Designing an antibody Fv against a bacterial DUF1653 protein

The surface this antibody covers on its target, a bacterial DUF1653 domain-containing protein, runs from an N-terminal strand across a short, leucine-rich helix to an acidic stretch with a lysine nearby.

Target: MSQYSGDAVQLQSGLYEHYKGKRYWVYGLARHSETEEWLVVYETRYGQEPETLWVRPLSLFLEDVEVEGRKVPRFRYLGASSES

Starting Fv: VH: QVQLLESGGKLVKPGGSLRLSCAASGFTFSDYNMIWIRQAPGKGLEWISYIHKSSIATIYADSLMGRFTISRDNAKNSLYLQMNSLRTEDTAVYYCARIAYIAERDGEAHPLVDHWGQGTLVTVSS VL: DIVMTQSPLSLPVTPGEPASISCRSSQSLVRSDGNNYLEWYLQKPGQSPQLLIYLASKRYSGVPDRFSGSGSGTDFTLKISRVEAEDAGVYYCMQSMNGKYTFGGGTKVEIK

Folding the sequences together gives this model.
Amino acid sequence: MSQYSGDAVQLQSGLYEHYKGKRYWVYGLARHSETEEWLVVYETRYGQEPETLWVRPLSLFLEDVEVEGRKVPRFRYLGASSES
Amino acid sequence: QVQLLESGGKLVKPGGSLRLSCAASGFTFSDYNMIWIRQAPGKGLEWISYIHKSSIATIYADSLMGRFTISRDNAKNSLYLQMNSLRTEDTAVYYCARIAYIAERDGEAHPLVDHWGQGTLVTVSS
Amino acid sequence: DIVMTQSPLSLPVTPGEPASISCRSSQSLVRSDGNNYLEWYLQKPGQSPQLLIYLASKRYSGVPDRFSGSGSGTDFTLKISRVEAEDAGVYYCMQSMNGKYTFGGGTKVEIK
């Protein structure tokens, strides 16, 4: 039996672009052990920084933001990894 | 003139399957995240599922236990809910609804469930 | 998960009198932007729900000013200053904090 609990949640992994232009690789989701909140696990993909894994609540990751009067995604999907 | 029209609700037996559709018109469907909400007869509203406008994410309520699948076809302006292993407690009117973006004067964008369809009745009974 | 609790369950009101409906959340609905992500809906008999109030206190377009929302954090109130016959129905609060859009149990407002 899987230890998976709570909602069935799916998020496309791969390369994303933040609305400010920086790019990140999304590995998938993690569950906060105390709050049970789903968190997006991602890493910088713009070349200069040491690899650091970051987390962000799924709801905030998926929301649009307003930039210069236009609704744009906070993170825009750019493509899957070279893995098939 | 935003319109959402659910269809496919009918009487089914426990353990059966059913696919609901939601036809969208009067807006650019591919710009909007979508949800399903249900209401058992005489009961309150229960959120069921969410799908991102580009289908990069789906979210389901715990109560579904993996029995339902949300999907969308942006070329056909359509949202779907595949329901499997139906139980009598799934008897409800099923609504689709869209999540709009509302900008305040301060420039903040806020998600908002602003339009609902008319609903389609699913009855699960032996 | 965020649990939304409404009271009362039923609220009979004489036309022209005020009404007040309470909604409580199991967690704060305040995001880092300072806003309270709480909405109010009305479902009139035989109809789909319609939006009344968003972000706890802001009236949606076309909603009469006799409707007002207040509260912050975990405690929220919807008030109707002078109930009219057309206000009958079931009122729901809903959190929009975390992408799940969960509802309170509803408050039925009946015109006596």

All structures and effects here come from computational prediction, with no experimental confirmation. Numbering is sequential along each chain. Binder residues are marked heavy or light, and all others belong to the target.

At the outset, heavy CDR-H2 and the adjoining framework make backbone hydrogen bonds with Ala8, Gln10 and Gln12 and gather around Leu62. CDR-H3 lies by Val65, Glu66 and Lys71, while heavy Lys53 and light Arg31 form salt bridges with Asp64 and Glu63, respectively.

Round 1. Heavy Tyr101, which rests against Lys71 from CDR-H3, goes to His. Predicted binding improves over the starting design, and the change is kept. The histidine retains Lys71 and adds Glu63 and Asp64, so a smaller polar side chain probably fits better beside these carboxylates.

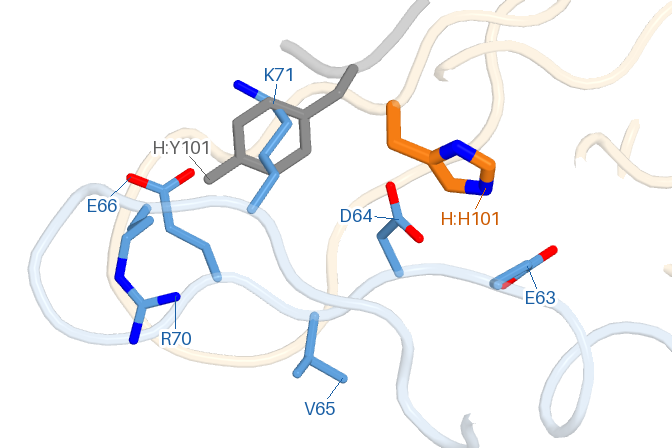
Heavy Tyr101 to His near target Glu63, Asp64 and Lys71, with the old side chain gray, the new one orange and target residues blue. Here and below, any dashes link polar atoms that lie close in one sampled model; the text follows the consensus of the predictions, so the two can differ.

Round 2. Heavy Ala109 to Ser adds a hydroxyl to a CDR-H3 residue touching Val65. In the model this appears neutral, and alanine stays. Serine keeps Val65 and hydrogen-bonds to the Asp64 backbone, a bond that may only repay the cost of taking the hydroxyl out of water.

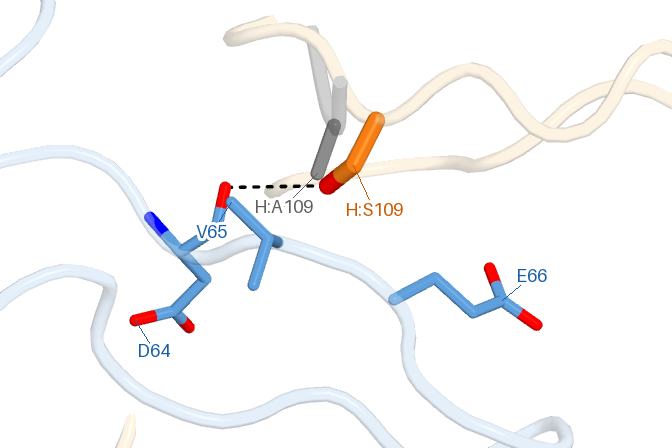
Heavy Ala109 to Ser beside target Asp64 and Val65.

Round 3. Two changes come together: heavy Arg105 to Gly, at a CDR-H3 position with no steady target contact, and light Asn98 to Arg, where CDR-L3 grazes Ser59. The bottom line is improved predicted binding, and both carry forward. The glycine backbone hydrogen-bonds to Glu66 and the new arginine reaches Glu37, although heavy Asp106 loses Val67 and Glu68. Either a more pliable loop or a positive charge near Glu37 could be responsible.

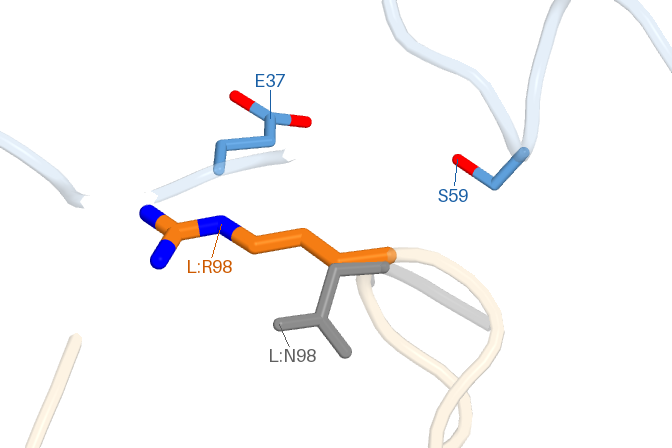
Light Asn98 to Arg with target Glu37 and Ser59.

Round 4. Light Gly99, which also just brushes Ser59, goes to Leu. This produces tighter modelled binding and joins the best design so far. The leucine hydrogen-bonds to Ser59 through its backbone, so the benefit may lie in steadying CDR-L3 against the helix once the flexible glycine is gone.

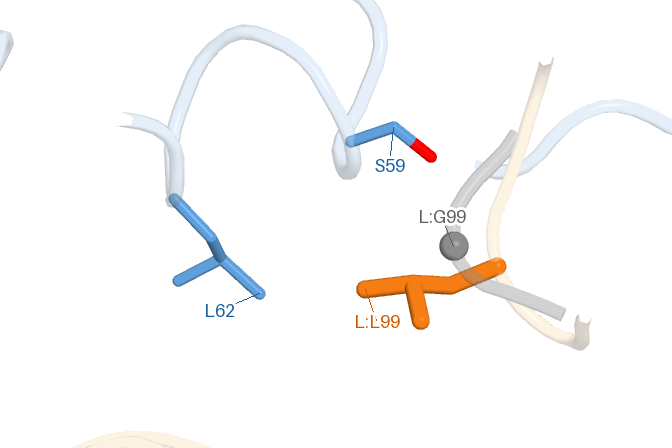
Light Gly99 to Leu near target Ser59 and Leu62.

Round 5. Heavy Tyr50 to Met replaces a CDR-H2 ring that lies against Leu62. The complex is predicted to form less readily, so tyrosine stays. Methionine scarcely reaches Leu62, and a contact gained between heavy Ile59 and Leu58 does not compensate. The broad, rigid ring probably covers the leucine better than a flexible chain can.

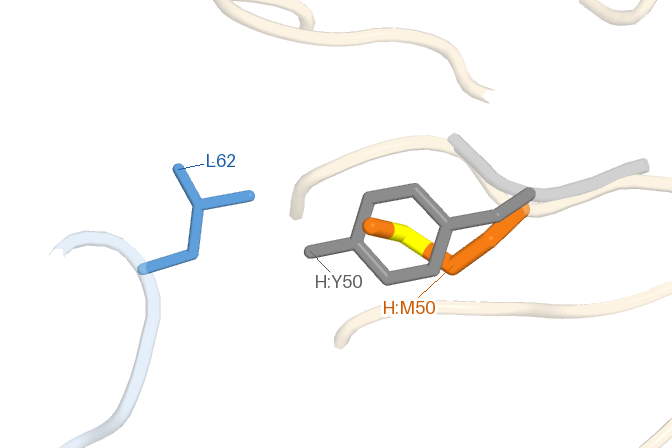
Heavy Tyr50 to Met beside target Leu62.

Round 6. Heavy Asp106, whose negative charge sits close to that of Glu66, goes to Glu. The mutant is expected to bind about as well as the best design so far and is set aside. Glutamate reaches Val67 and the Glu68 backbone, and heavy Gly107 gains a backbone bond with Glu66. However, heavy His101 and heavy Gly105 lose theirs to Lys71 and Glu66, which looks like an even trade.

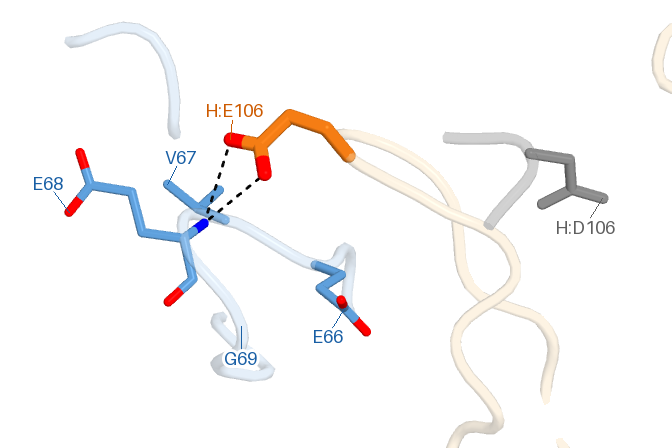
Heavy Asp106 to Glu near target Glu66, Val67 and Glu68, with the old binder laid onto the new pose.

Round 7. Light Leu99, with its backbone bond to Ser59, goes to Phe. Computed binding holds steady, and leucine remains. Phenylalanine leans on Ser59 in place of that bond, suggesting that either bulky residue can seat the loop here.

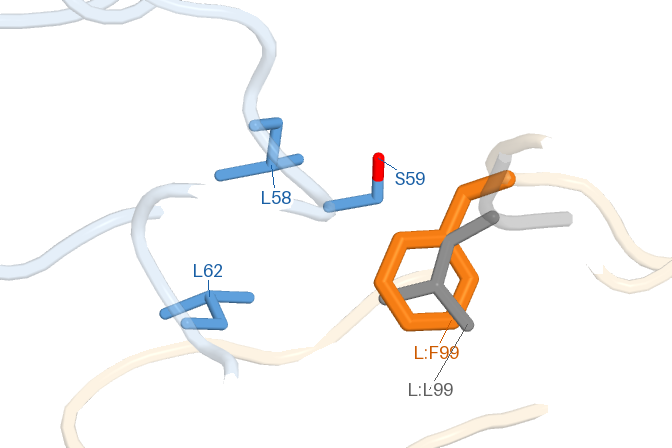
Light Leu99 to Phe near target Leu58, Ser59 and Leu62.

Round 8. Heavy Ala103 to Pro constrains the CDR-H3 backbone where it touches Glu66. The predicted effect is neutral, and the change is not kept. Proline holds the same contact, while heavy Gly107 gains a backbone bond with Glu66 and heavy His101 loses its bond to the Asp64 backbone. Those shifts may simply cancel.

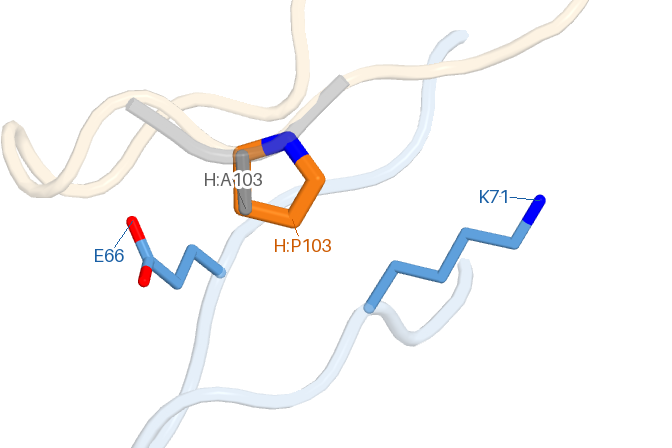
Heavy Ala103 to Pro with target Glu66 and Lys71.

Round 9. This round combines heavy Ala57 to Leu, heavy His101 to Ser, light Arg31 to Asn and light Arg98 to Phe. The alanine touches Leu11 and Leu62, and the histidine engages Glu63, Asp64 and Lys71. Light Arg31 contacts Leu60 and pairs with Glu63, while light Arg98 meets Glu37 and the Thr35 backbone. Predicted binding is far poorer, and all four are dropped. The model cannot place the antibody with confidence, so there are no new contacts to read. Removing two arginines from an acidic surface and crowding the alanine's site are both plausible causes.

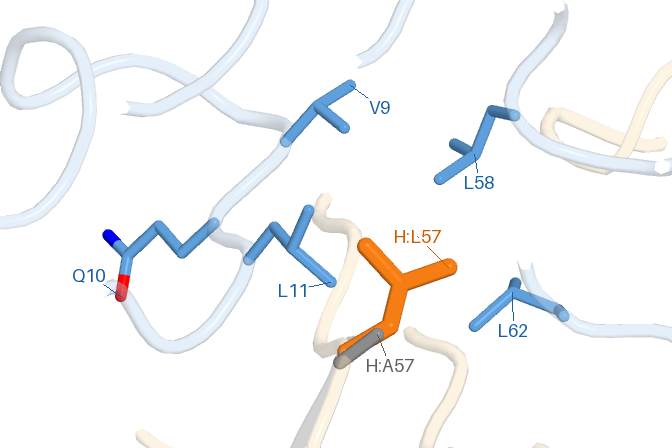
Heavy Ala57 to Leu near target Leu11 and Leu62.

Round 10. The changes are heavy Thr58 to Ile, heavy His101 to Ser, heavy Ala109 to Ser and light Lys100 to Arg. The threonine pairs backbones with Gln10, and the histidine engages Glu63, Asp64 and Lys71. The alanine by now touches Asp64 and Val65, and the lysine has no steady partner. Together they produce tighter predicted binding, and all four are adopted.

Heavy Ile58 keeps the backbone pairing and adds packing against Gln10. Heavy Ser101 hydrogen-bonds to Asp64 and retains the backbone bond to Lys71. Heavy Ser109 keeps the alanine's contacts, light Arg100 only skims Ala8 and Val9, and heavy Ala57 loses Leu11. The Gln10 packing and the Asp64 bond are plausible contributors, but neither is isolated. Serine at heavy 101 is evidently tolerable, so it is unlikely to explain round 9 alone.

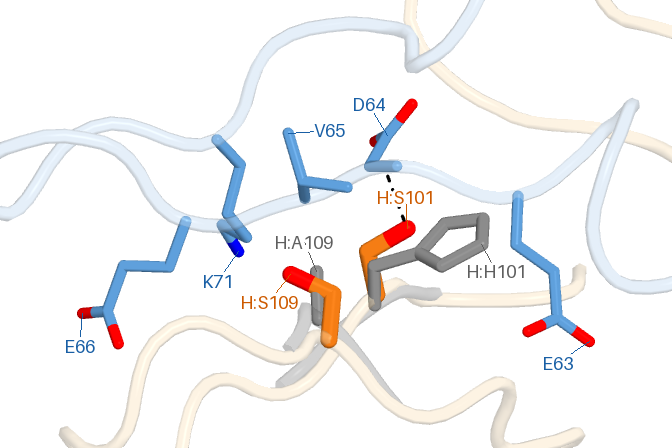
Heavy Ala109 to Ser and heavy His101 to Ser along target Asp64, Val65 and Lys71.

Round 11. Heavy Ser109, lying against Asp64 and Val65, goes to Val. The complex is predicted to form about as readily, and serine stays. Valine adds Glu66, but heavy Ala103 and heavy Gly105 lose that residue, and heavy Glu108 loses a salt bridge with Arg74. The branched side chain seems to gain contact at its neighbours' expense.

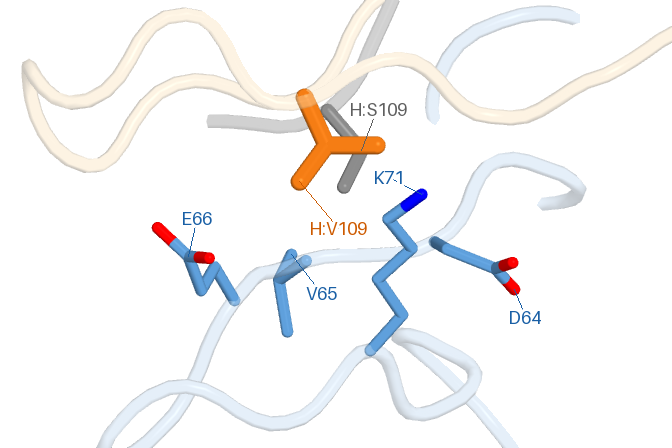
Heavy Ser109 to Val beside target Asp64, Val65 and Glu66.

Round 12. Heavy Ser109 to Gly removes the side chain touching Asp64 and Val65. This mutant is expected to bind much as the best design so far does and is not retained. Glycine trades the packing for a backbone bond with Asp64. The position appears indifferent among small residues.

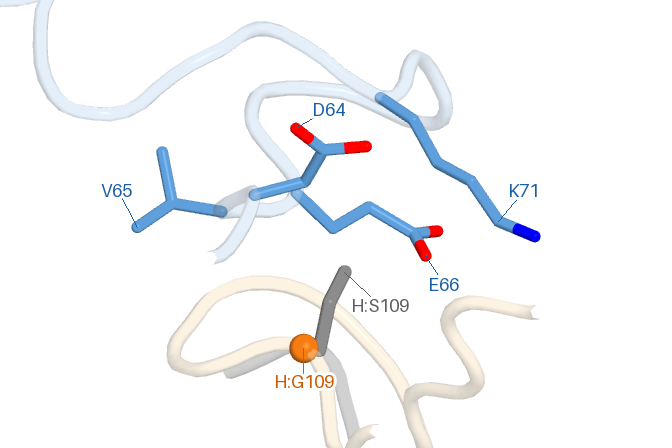
Heavy Ser109 to Gly beside target Asp64 and Val65.

Round 13. Heavy Ala100 to Glu comes with heavy Ser101 to Phe, heavy Ser109 to Ala and light Arg98 to Gln. The alanine has no steady contact, heavy Ser101 bonds to Asp64 and Lys71, and heavy Ser109 touches Asp64 and Val65. The arginine bonds to the Thr35 backbone and forms a salt bridge with Glu37. Predicted binding deteriorates, and the set is discarded.

Heavy Glu100 gains a salt bridge with Lys71. However, heavy Phe101 packs against Glu63 and Asp64 without the serine's bond to Asp64, heavy Ala109 touches only Asp64, and light Gln98 merely rests on Glu37. Heavy Glu108 also ends up near the like charge of Glu63. A poorer polar match to the acidic surface is a likely reason, though no single change can be blamed.

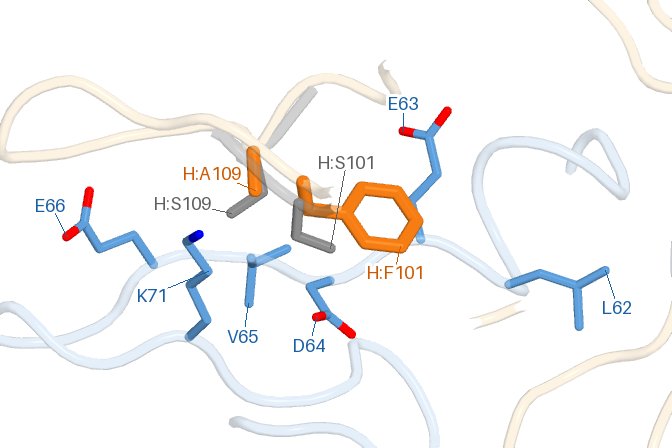
Heavy Ser101 to Phe and heavy Ser109 to Ala near target Glu63, Asp64, Val65 and Lys71.

Round 14. Light Leu99, still bonded to Ser59, goes to Phe again, now with the round 10 changes in place. It appears neutral in the prediction, so leucine stays. The ring spreads over Leu58, Ser59 and Leu62, and heavy Ser109 gains a backbone bond with Asp64. The contacts do not explain why this brings no gain.

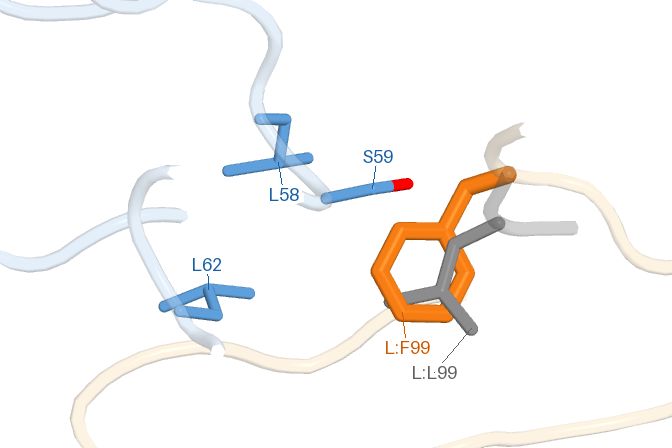
Light Leu99 to Phe against target Leu58, Ser59 and Leu62.

Round 15. Heavy Asn33 to Asp puts a charge where CDR-H1 just grazes Leu62. Predicted binding is essentially unaffected, and asparagine is kept. Aspartate makes no steady target contact, so the position is probably too peripheral for this swap to matter.

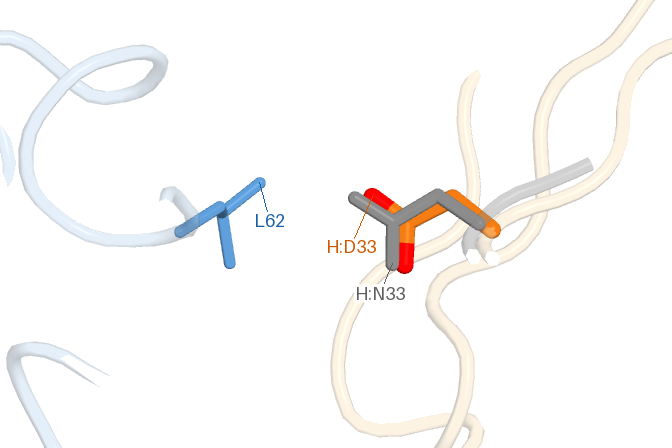
Heavy Asn33 to Asp near target Leu62.

Round 16. Heavy Lys53 to His is combined with heavy Gly107 to Arg, heavy Ser109 to Tyr and heavy Pro111 to Ala. The lysine pairs with Asp64, the glycine skims Val65 and Glu66, the serine touches Asp64 and Val65, and the proline rests on Glu63. The result is far weaker predicted binding, and none is kept.

Heavy His53 only grazes Asp64 and Pro73, and the other three make no steady contact. Heavy Ser101 loses its Asp64 packing and Lys71 bond, and heavy Ala103 loses Glu66, although heavy Asp31 gains a backbone bond to Lys71. Bulky residues may push CDR-H3 away just as the salt bridge is lost, but the effects cannot be separated.

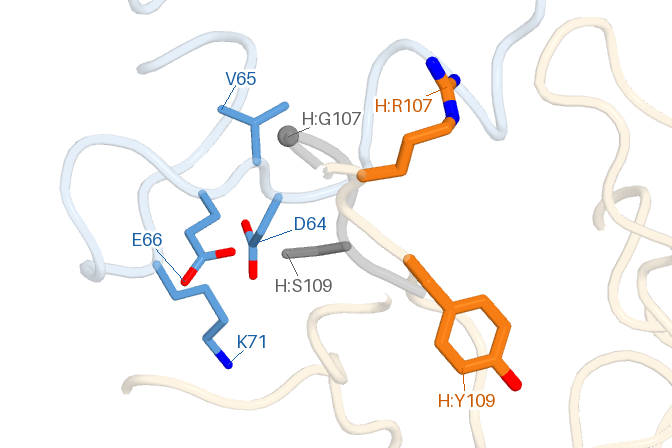
Heavy Ser109 to Tyr and heavy Gly107 to Arg near target Asp64, Val65 and Glu66.

The best design overall is the one from round 10, with a confidently modelled interface and far better predicted binding than the start. It carries heavy Thr58 to Ile, Tyr101 to Ser, Arg105 to Gly and Ala109 to Ser, along with light Asn98 to Arg, Gly99 to Leu and Lys100 to Arg.

Final Fv: VH: QVQLLESGGKLVKPGGSLRLSCAASGFTFSDYNMIWIRQAPGKGLEWISYIHKSSIAIIYADSLMGRFTISRDNAKNSLYLQMNSLRTEDTAVYYCARIASIAEGDGESHPLVDHWGQGTLVTVSS VL: DIVMTQSPLSLPVTPGEPASISCRSSQSLVRSDGNNYLEWYLQKPGQSPQLLIYLASKRYSGVPDRFSGSGSGTDFTLKISRVEAEDAGVYYCMQSMRLRYTFGGGTKVEIK

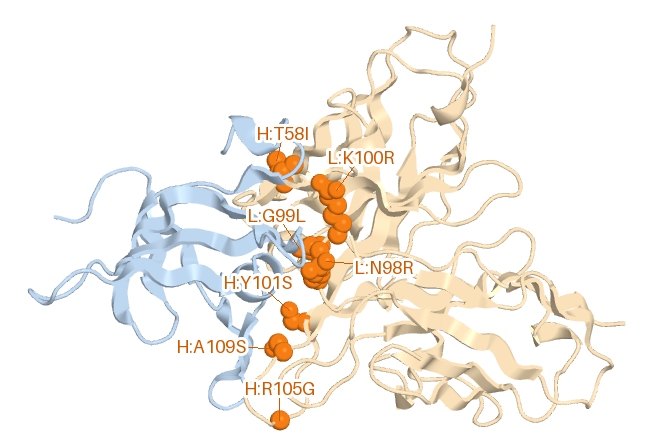
The whole final complex, with the target pale blue, the binder pale orange and side chains that differ from the start as orange spheres.

On this target, the predictions favor backbone pairing with Ala8, Gln10 and Gln12, and close cover of Leu62 by heavy Tyr50, His52, Ile56 and Ala57, with the ring at heavy 50 preferred to methionine. For the acidic residues they favor positive partners: heavy Lys53 for Asp64, light Arg31 for Glu63 and light Arg98 for Glu37. CDR-H3 fares best lying close along the stretch from Glu63 to Glu66, with a compact polar residue at heavy 101, a small one at heavy 109 and possibly glycine at heavy 105. Beside Ser59, light 99 does better with leucine than glycine, and phenylalanine serves about equally.

The predictions argue against stripping away the positive partners or crowding CDR-H3 with large side chains, though both warnings rest on combined changes. An added contact often leaves predicted binding unchanged, so it is worth checking what the rest of the loop gives up for it.